Client: The target is NAD(P)H-quinone oxidoreductase subunit I, with this sequence: MRRYEQGSFYLAIEPRRCKGCGVCVQSCPQGVLALNGEGKVEAVEIARCVFCGICEQRCPDFAISVHKERVIQPSFV

The starting minibinder is: SRQAYFILFRKLQMRLLDLIEEKAPDDEAFFESAHDALRDMTMDVMAGASESTVLRIINMMVERNGKQFRKYPEMMRTVRLMRRTLREMYAQ

The two are predicted to dock like this:
């Protein structure tokens, strides 16, 4: 699993599940995604991601998903 | 709404794949069989297939992998939720 973090959200990509169809790349309104040299999706512009979930909803192979980070309690002791 | 149930159905499908990788990480045949079935369910729903057509895919996935589903009850609980969500989706 590859994890791309931005603020309190992250994009999870499972290359094992990806078939390289390119639907998520074409569907992303912010141009966040691209297929790499192995034909697998990766996030090449995570800073542009607005975590809309369109890629997750359209991926027929469940290779990409949007997540919200849980609040991490700070600890110094 | 039909869209809300479709989103939930997809989340349950992804949960099933996650459970397979967590509980049976070395069973490649099980993962590939379930992954293919889950893709087919999604493609058929998007193409306007009937509830019974999609249900048949679910049932065949469970039957083909009966030992694995009996060994991991949480996977069967996920399948039961998938069936219920599918029915609610088609009732919209």
């Amino acid at each position: 699993m590859r994890r791309y973090e931005q603020g309190s959200f992250y994009l999870a990509i499972e290359p094992r599940r990806c078939k390289g169809c390119g639907v998520c790349v074409q569907s992303c309104p912010q141009g966040v995604l691209a297929l790499n040299g192995e034909g697998k999706v990766e996030a090449v512009e995570i800073a542009r991601c607005v975590f809309c979930g369109i890629c997750e909803q359209r991926c027929p192979d469940f290779a990409i998903s949007v997540h919200k980070e849980r609040v991490i309690q700070p600890s110094f002791v | 709404s039909r869209q809300a149930y479709f989103i939930l159905f997809r989340k349950l499908q992804m949960r099933l794949l996650d459970l397979i990788e967590e509980k049976a990480p070395d069973d490649e045949a099980f993962f590939e069989s379930a992954h293919d079935a889950l893709r087919d369910m999604t493609m058929d729903v998007m193409a306007g297939a009937s509830e019974s057509t999609v249900l048949r895919i679910i049932n065949m996935m469970v039957e083909r992998n009966g030992k694995q589903f009996r060994k991991y009850p949480e996977m069967m609980r996920t399948v039961r939720l998938m069936r219920r969500t599918l029915r609610e989706m088609y009732a919209q």

Consultant: Every structure and outcome here is a model's prediction, plausible but not verified by measurement.

Client: The first step makes M14→L and R39→H in the binder. M14, in helix 1, rests against target F62 and S65. R39, in helix 2, lies on target P60 and forms a salt bridge with target D61.

Consultant: The pair is predicted to boost binding, and both mutations are kept. L14 still contacts target F62. H39 stays on target P60, hydrogen-bonds to D61 and reaches K19. Binder D36 gains a salt bridge with that lysine, and binder M43 meets target V23. Removing arginine's charge may let helix 2 settle beside K19, though neither mutation can take sole credit.

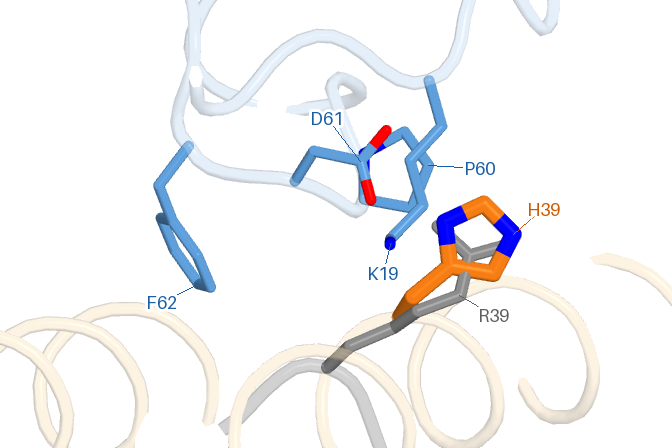
R39→H near target K19, P60, D61 and F62, with the old side chain gray, the new one orange and target residues blue. Here and below, any dashes link polar atoms that lie close in one sampled model; the discussion ignores those that don't recur across predictions.

Client: What about R10→Q with L14→I? Both contact target F62, and R10 also hydrogen-bonds to the target backbone at E56, Q57 and C59.

Consultant: The predicted effect is strongly negative, with no reliable placement of the binder. Glutamine is shorter and uncharged, and isoleucine branches near the backbone, so either could upset the fit.

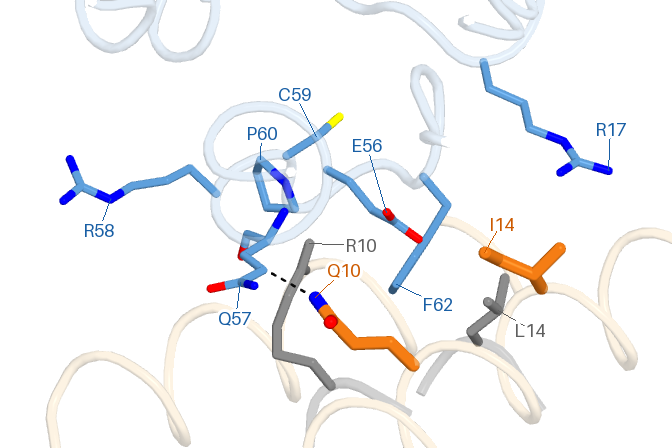
R10→Q and L14→I near target E56, Q57, C59 and F62.

Client: And E21→I with E32→N? E21 makes a salt bridge with target R17, while E32 just brushes target K19.

Consultant: This is predicted to be neutral and is not adopted. I21 only grazes target R17, and N32 has no stable partner. Neither acid seems essential, perhaps because exposed charges are well satisfied by water.

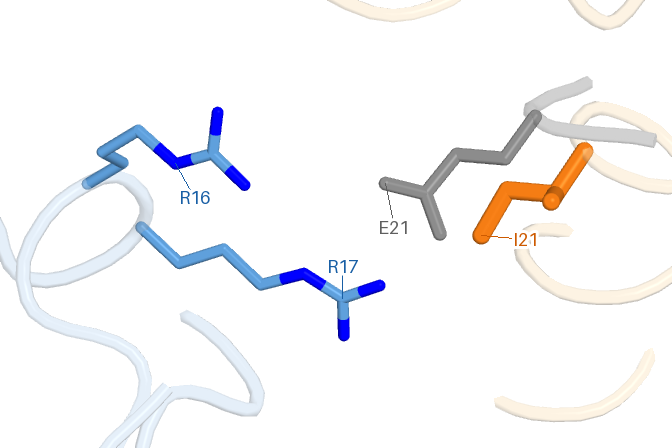
E21→I near target R16 and R17.

Client: Next come E32→L and H39→R. E32 brushes target K19, and H39 contacts target K19, P60 and D61.

Consultant: The variant scores far below the best design so far. L32 makes no lasting contact. R39 touches target P60 and D61 without a hydrogen bond, and the links from binder D36 to target K19 and binder M43 to target V23 vanish. That fits arginine repelling the lysine, although L32 may contribute.

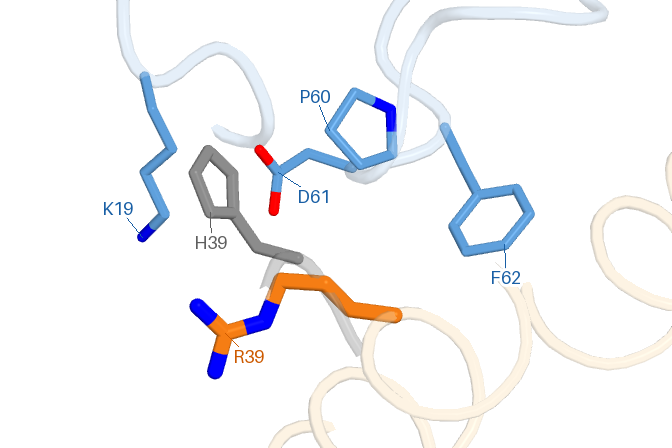
H39→R near target K19, P60, D61 and F62.

Client: What of L38→F and T42→L in helix 2? L38 lightly touches target P60 and F62, and T42 sits against P60.

Consultant: They are predicted to diminish binding sharply. Both new residues keep the old contacts, but binder R10 loses its hydrogen bond to target Q57. The extra bulk may crowd the fit around the proline.

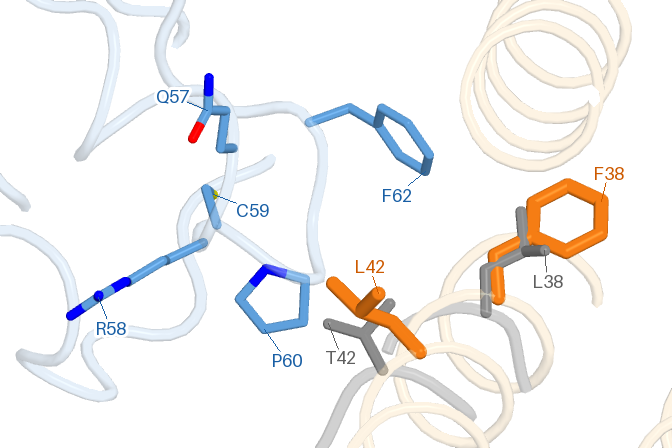
L38→F and T42→L near target Q57, P60 and F62.

Client: Suppose we make E32→G and M46→L. E32 grazes target K19, and M46 lies against target V23 and R58.

Consultant: That is predicted to be deleterious. G32 has no partner, and L46 loses target V23 and scarcely reaches R58. Leucine probably lacks methionine's reach, and glycine may also loosen the helix.

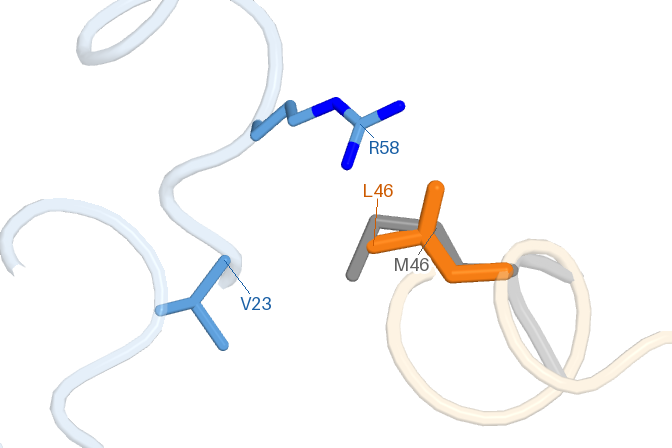
M46→L near target V23 and R58.

Client: How about E21→D and F31→W? E21 pairs with target R17, which F31 only just touches.

Consultant: The predicted effect is negative. W31 lies against target R17, but the shorter D21 loses the salt bridge. Losing that bridge was tolerated earlier, so tryptophan's bulk or aspartate's poor helix preference may be the cost.

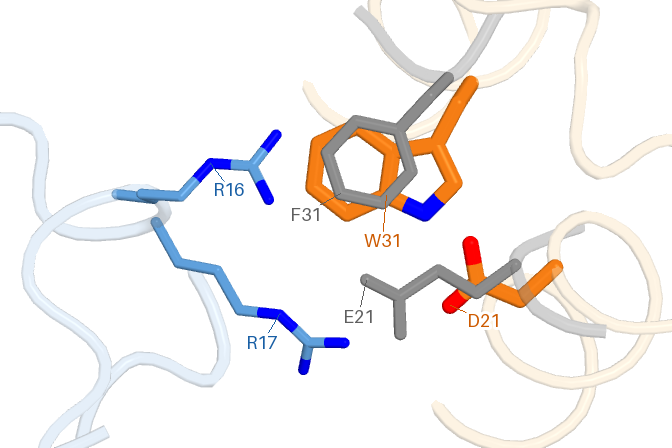
E21→D and F31→W near target R16 and R17.

Client: And L17→K with H39→F? Binder L17 rests on target F62, and H39 sits among target K19, P60 and D61.

Consultant: These are predicted to diminish binding greatly, and the model finds no dependable arrangement. Lysine puts a charge at a hydrophobic contact, and phenylalanine's ring cannot hydrogen-bond to target D61. Either might be responsible.

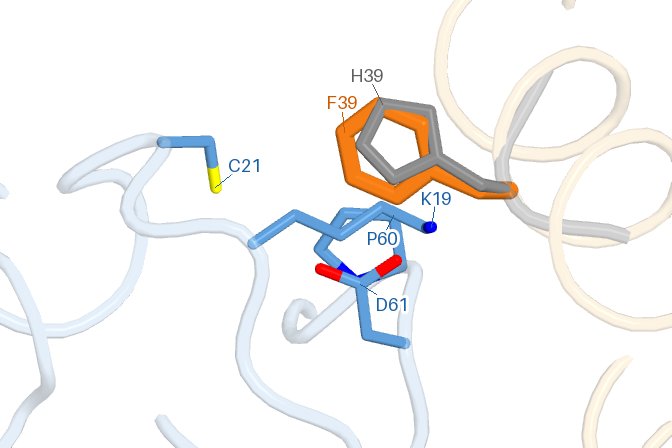
H39→F, laid onto the earlier design's pose, near target K19, P60 and D61.

Client: What about L14→M and M46→V? L14 contacts target F62, and M46 contacts target V23 and R58.

Consultant: This scores below the best design so far. M14 adds target S65, but V46 loses steady contact, binder H39 leaves target K19, and binder M43 leaves target V23. Valine may be too short to anchor helix 2, though M14 could share the blame.

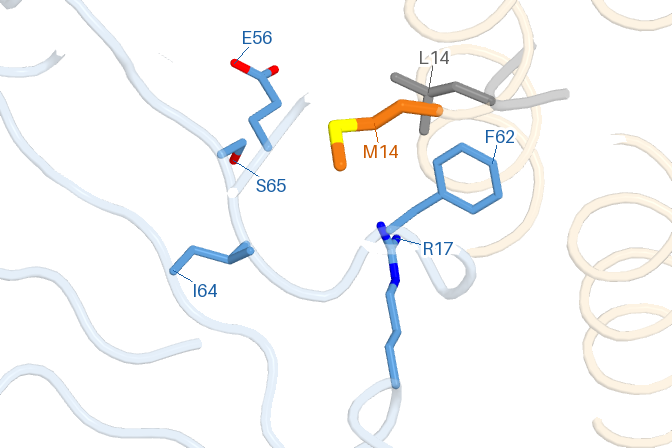
L14→M near target F62 and S65.

Client: Take M43→W alone. M43 lies across target V23 and P60.

Consultant: It is predicted to be highly deleterious. W43 touches the same pair, and other binder residues gain contacts with target R16 and R17, but binder R10 loses its bond to target Q57. The rigid ring probably tilts the binder where flexible methionine can adapt.

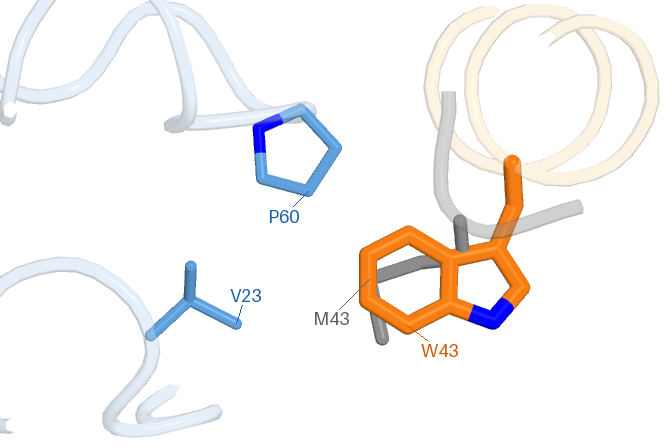
M43→W near target V23 and P60.

Client: And R10→K? R10 touches target F62 and hydrogen-bonds to the target backbone at E56, Q57 and C59.

Consultant: The mutation is predicted to be beneficial and joins L14 and H39 in the best design so far. K10 keeps only the bond to target C59 and the contact with F62. Contacts alone don't explain the gain, but a slimmer positive group may fit more easily against the backbone oxygens.

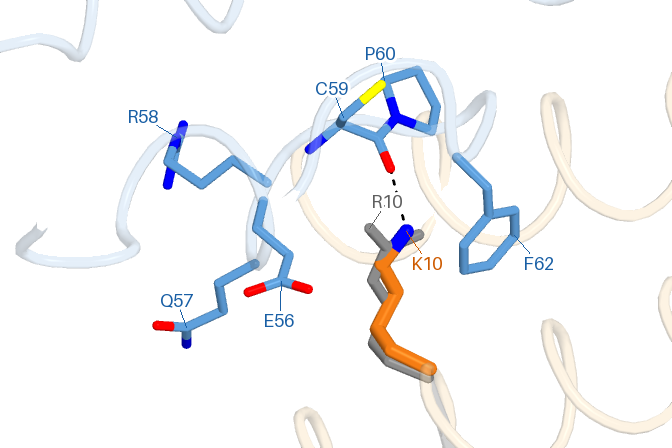
R10→K near target E56, Q57, C59 and F62.

Client: What happens with M41→I? M41, in helix 2, has no stable contact with the target.

Consultant: The predicted effect is negative. I41 has none either, yet binder H39 loses contacts with target K19 and D61, while binder K11 pairs with target E56. Altered packing within the binder may shift how it docks.

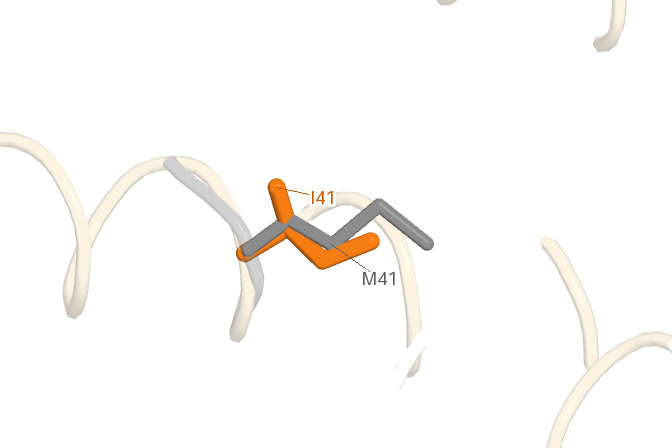
M41→I, with the old binder laid onto the new pose and no target residue close enough to draw.

Client: And V45→I in helix 2 with Y72→F in a loop? Neither has a steady target partner.

Consultant: The variant scores about level with the best design so far and is not kept. Both new residues also lack partners, so these conservative swaps probably leave the interface undisturbed.

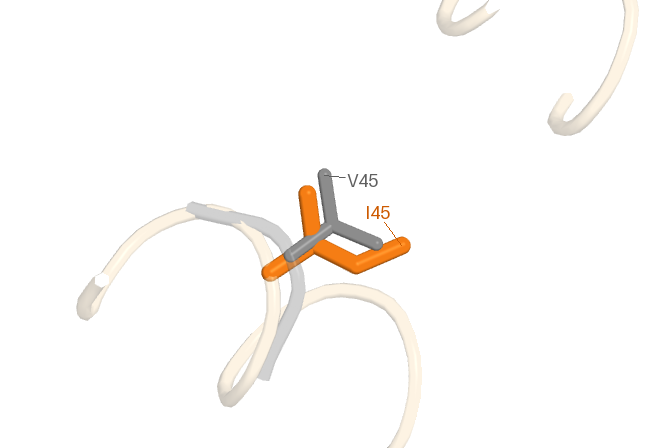
V45→I, with no target residue close enough to draw.

Client: Consider F6→M and M46→K. F6, in helix 1, skims target Q57, and M46 rests on target V23 and R58.

Consultant: Together they are predicted to diminish binding severely. M6 still skims target Q57, but K46 has no lasting contact, and binder D36 and H39 both lose target K19. Lysine seems a poor match for the target's valine and positively charged arginine, though M6 may also matter.

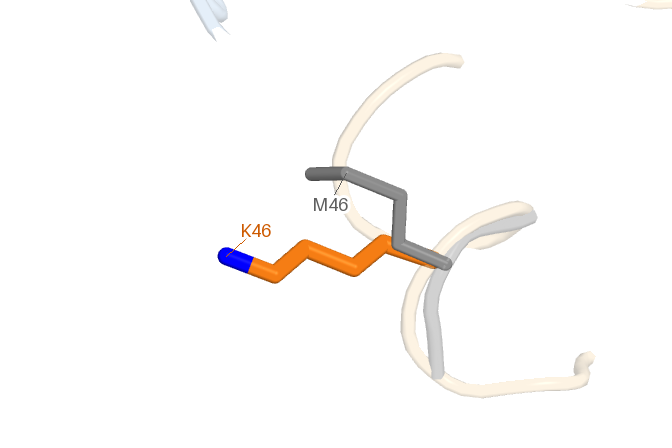
M46→K, with the old binder laid onto the new pose and no target residue close enough to draw.

Client: What about F6→L with L14→M? F6 grazes target Q57, and L14 sits on target F62.

Consultant: The result scores far below the best design so far. L6 still grazes target Q57 and M14 adds S65, but binder H39, M43 and M46 lose target K19, V23 and R58, respectively. Helix 1 appears to gain contacts at the expense of helix 2.

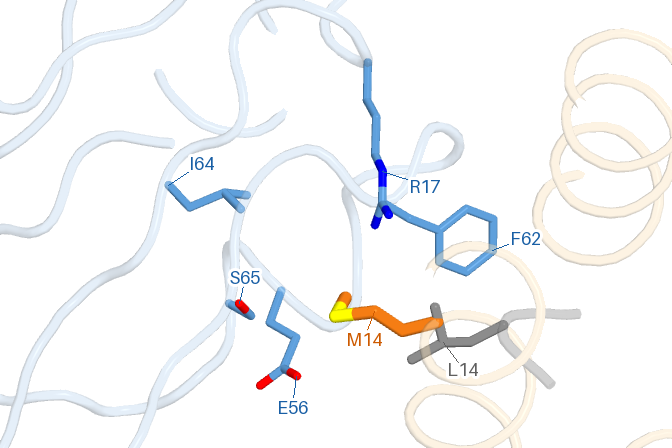
L14→M near target F62 and S65.

Client: And L14→I by itself, at that contact with target F62?

Consultant: The predicted effect is strongly negative. I14 still touches target F62, but helix 2 loses contacts with target K19 and V23. Isoleucine has leucine's size, so its branching is the likely problem. It may also account for much of the earlier result with R10→Q.

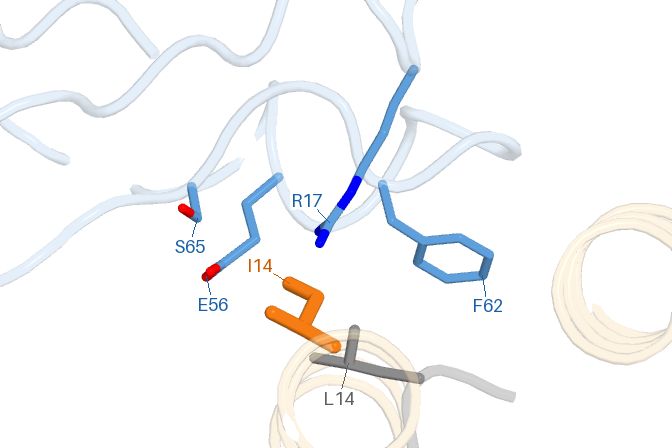
L14→I near target R17, E56, F62 and S65.

Client: How does F6→L fare alone? F6 makes only a glancing contact with target Q57.

Consultant: It is predicted to be deleterious. L6 keeps that light touch, but binder D36 and H39 lose target K19. The ring may help position helix 1 indirectly. The drop is smaller than with L14→M included, suggesting that methionine carries its own cost.

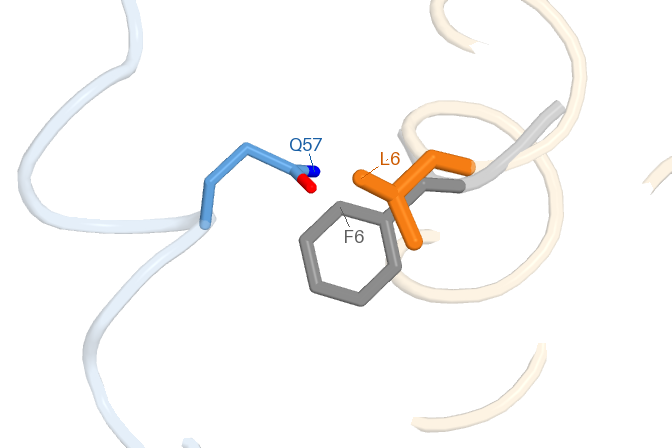
F6→L near target Q57, with the old binder laid onto the new pose.

Client: What of R2→Y and Q13→L in helix 1? R2 has no steady target contact, and Q13 lies against target F62.

Consultant: They are predicted to diminish binding greatly, leaving no trustworthy docked structure. Glutamine's polar tip may suit the edge of the F62 contact, but the two effects cannot be separated.

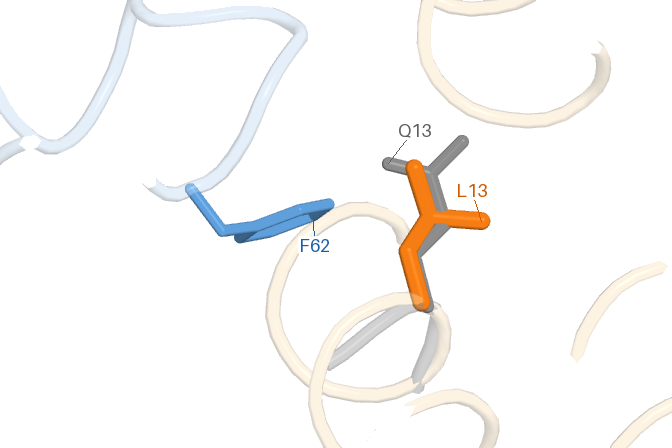
Q13→L, laid onto the earlier design's pose, near target F62.

Client: Which design is best overall?

Consultant: The one carrying R10→K, M14→L and R39→H. It scores far above the start and has a confidently predicted interface: SRQAYFILFKKLQLRLLDLIEEKAPDDEAFFESAHDALHDMTMDVMAGASESTVLRIINMMVERNGKQFRKYPEMMRTVRLMRRTLREMYAQ

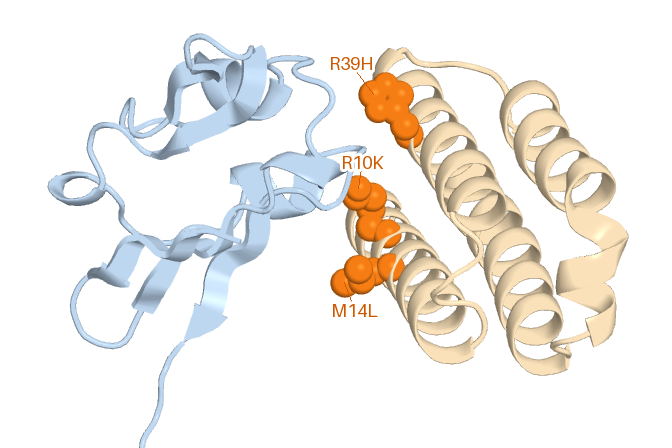
The final complex, with the target pale blue, the binder pale orange and side chains that differ from the start as orange spheres.

Client: So what does this target want from a binder?

Consultant: The predictions favor two helices gripping the target's loop from C59 to F62. On binder helix 1, K10, Q13, L14 and L17 surround target F62, and I7 meets target Q57. Lysine is preferred at binder position 10, where it bonds to the target backbone, and leucine at position 14.

On helix 2, binder H35 and H39 hydrogen-bond to target D61, and compact T42 rests on target P60. The long, flexible binder M43 and M46 cover target V23. Acidic binder E21, E32 and D36 meet target R17 and K19, although the first two appear replaceable.

The predictions disfavor isoleucine at binder position 14, tryptophan at 43, and the swaps tried at 6 and 41, despite little direct contact there. Paired mutations also caution against extra bulk near target P60, arginine or phenylalanine at binder position 39, and shorter or charged residues at 46. Above all, they favor keeping helix 2 seated on target K19 and V23, since new contacts elsewhere repeatedly fail to make up for losing that fit.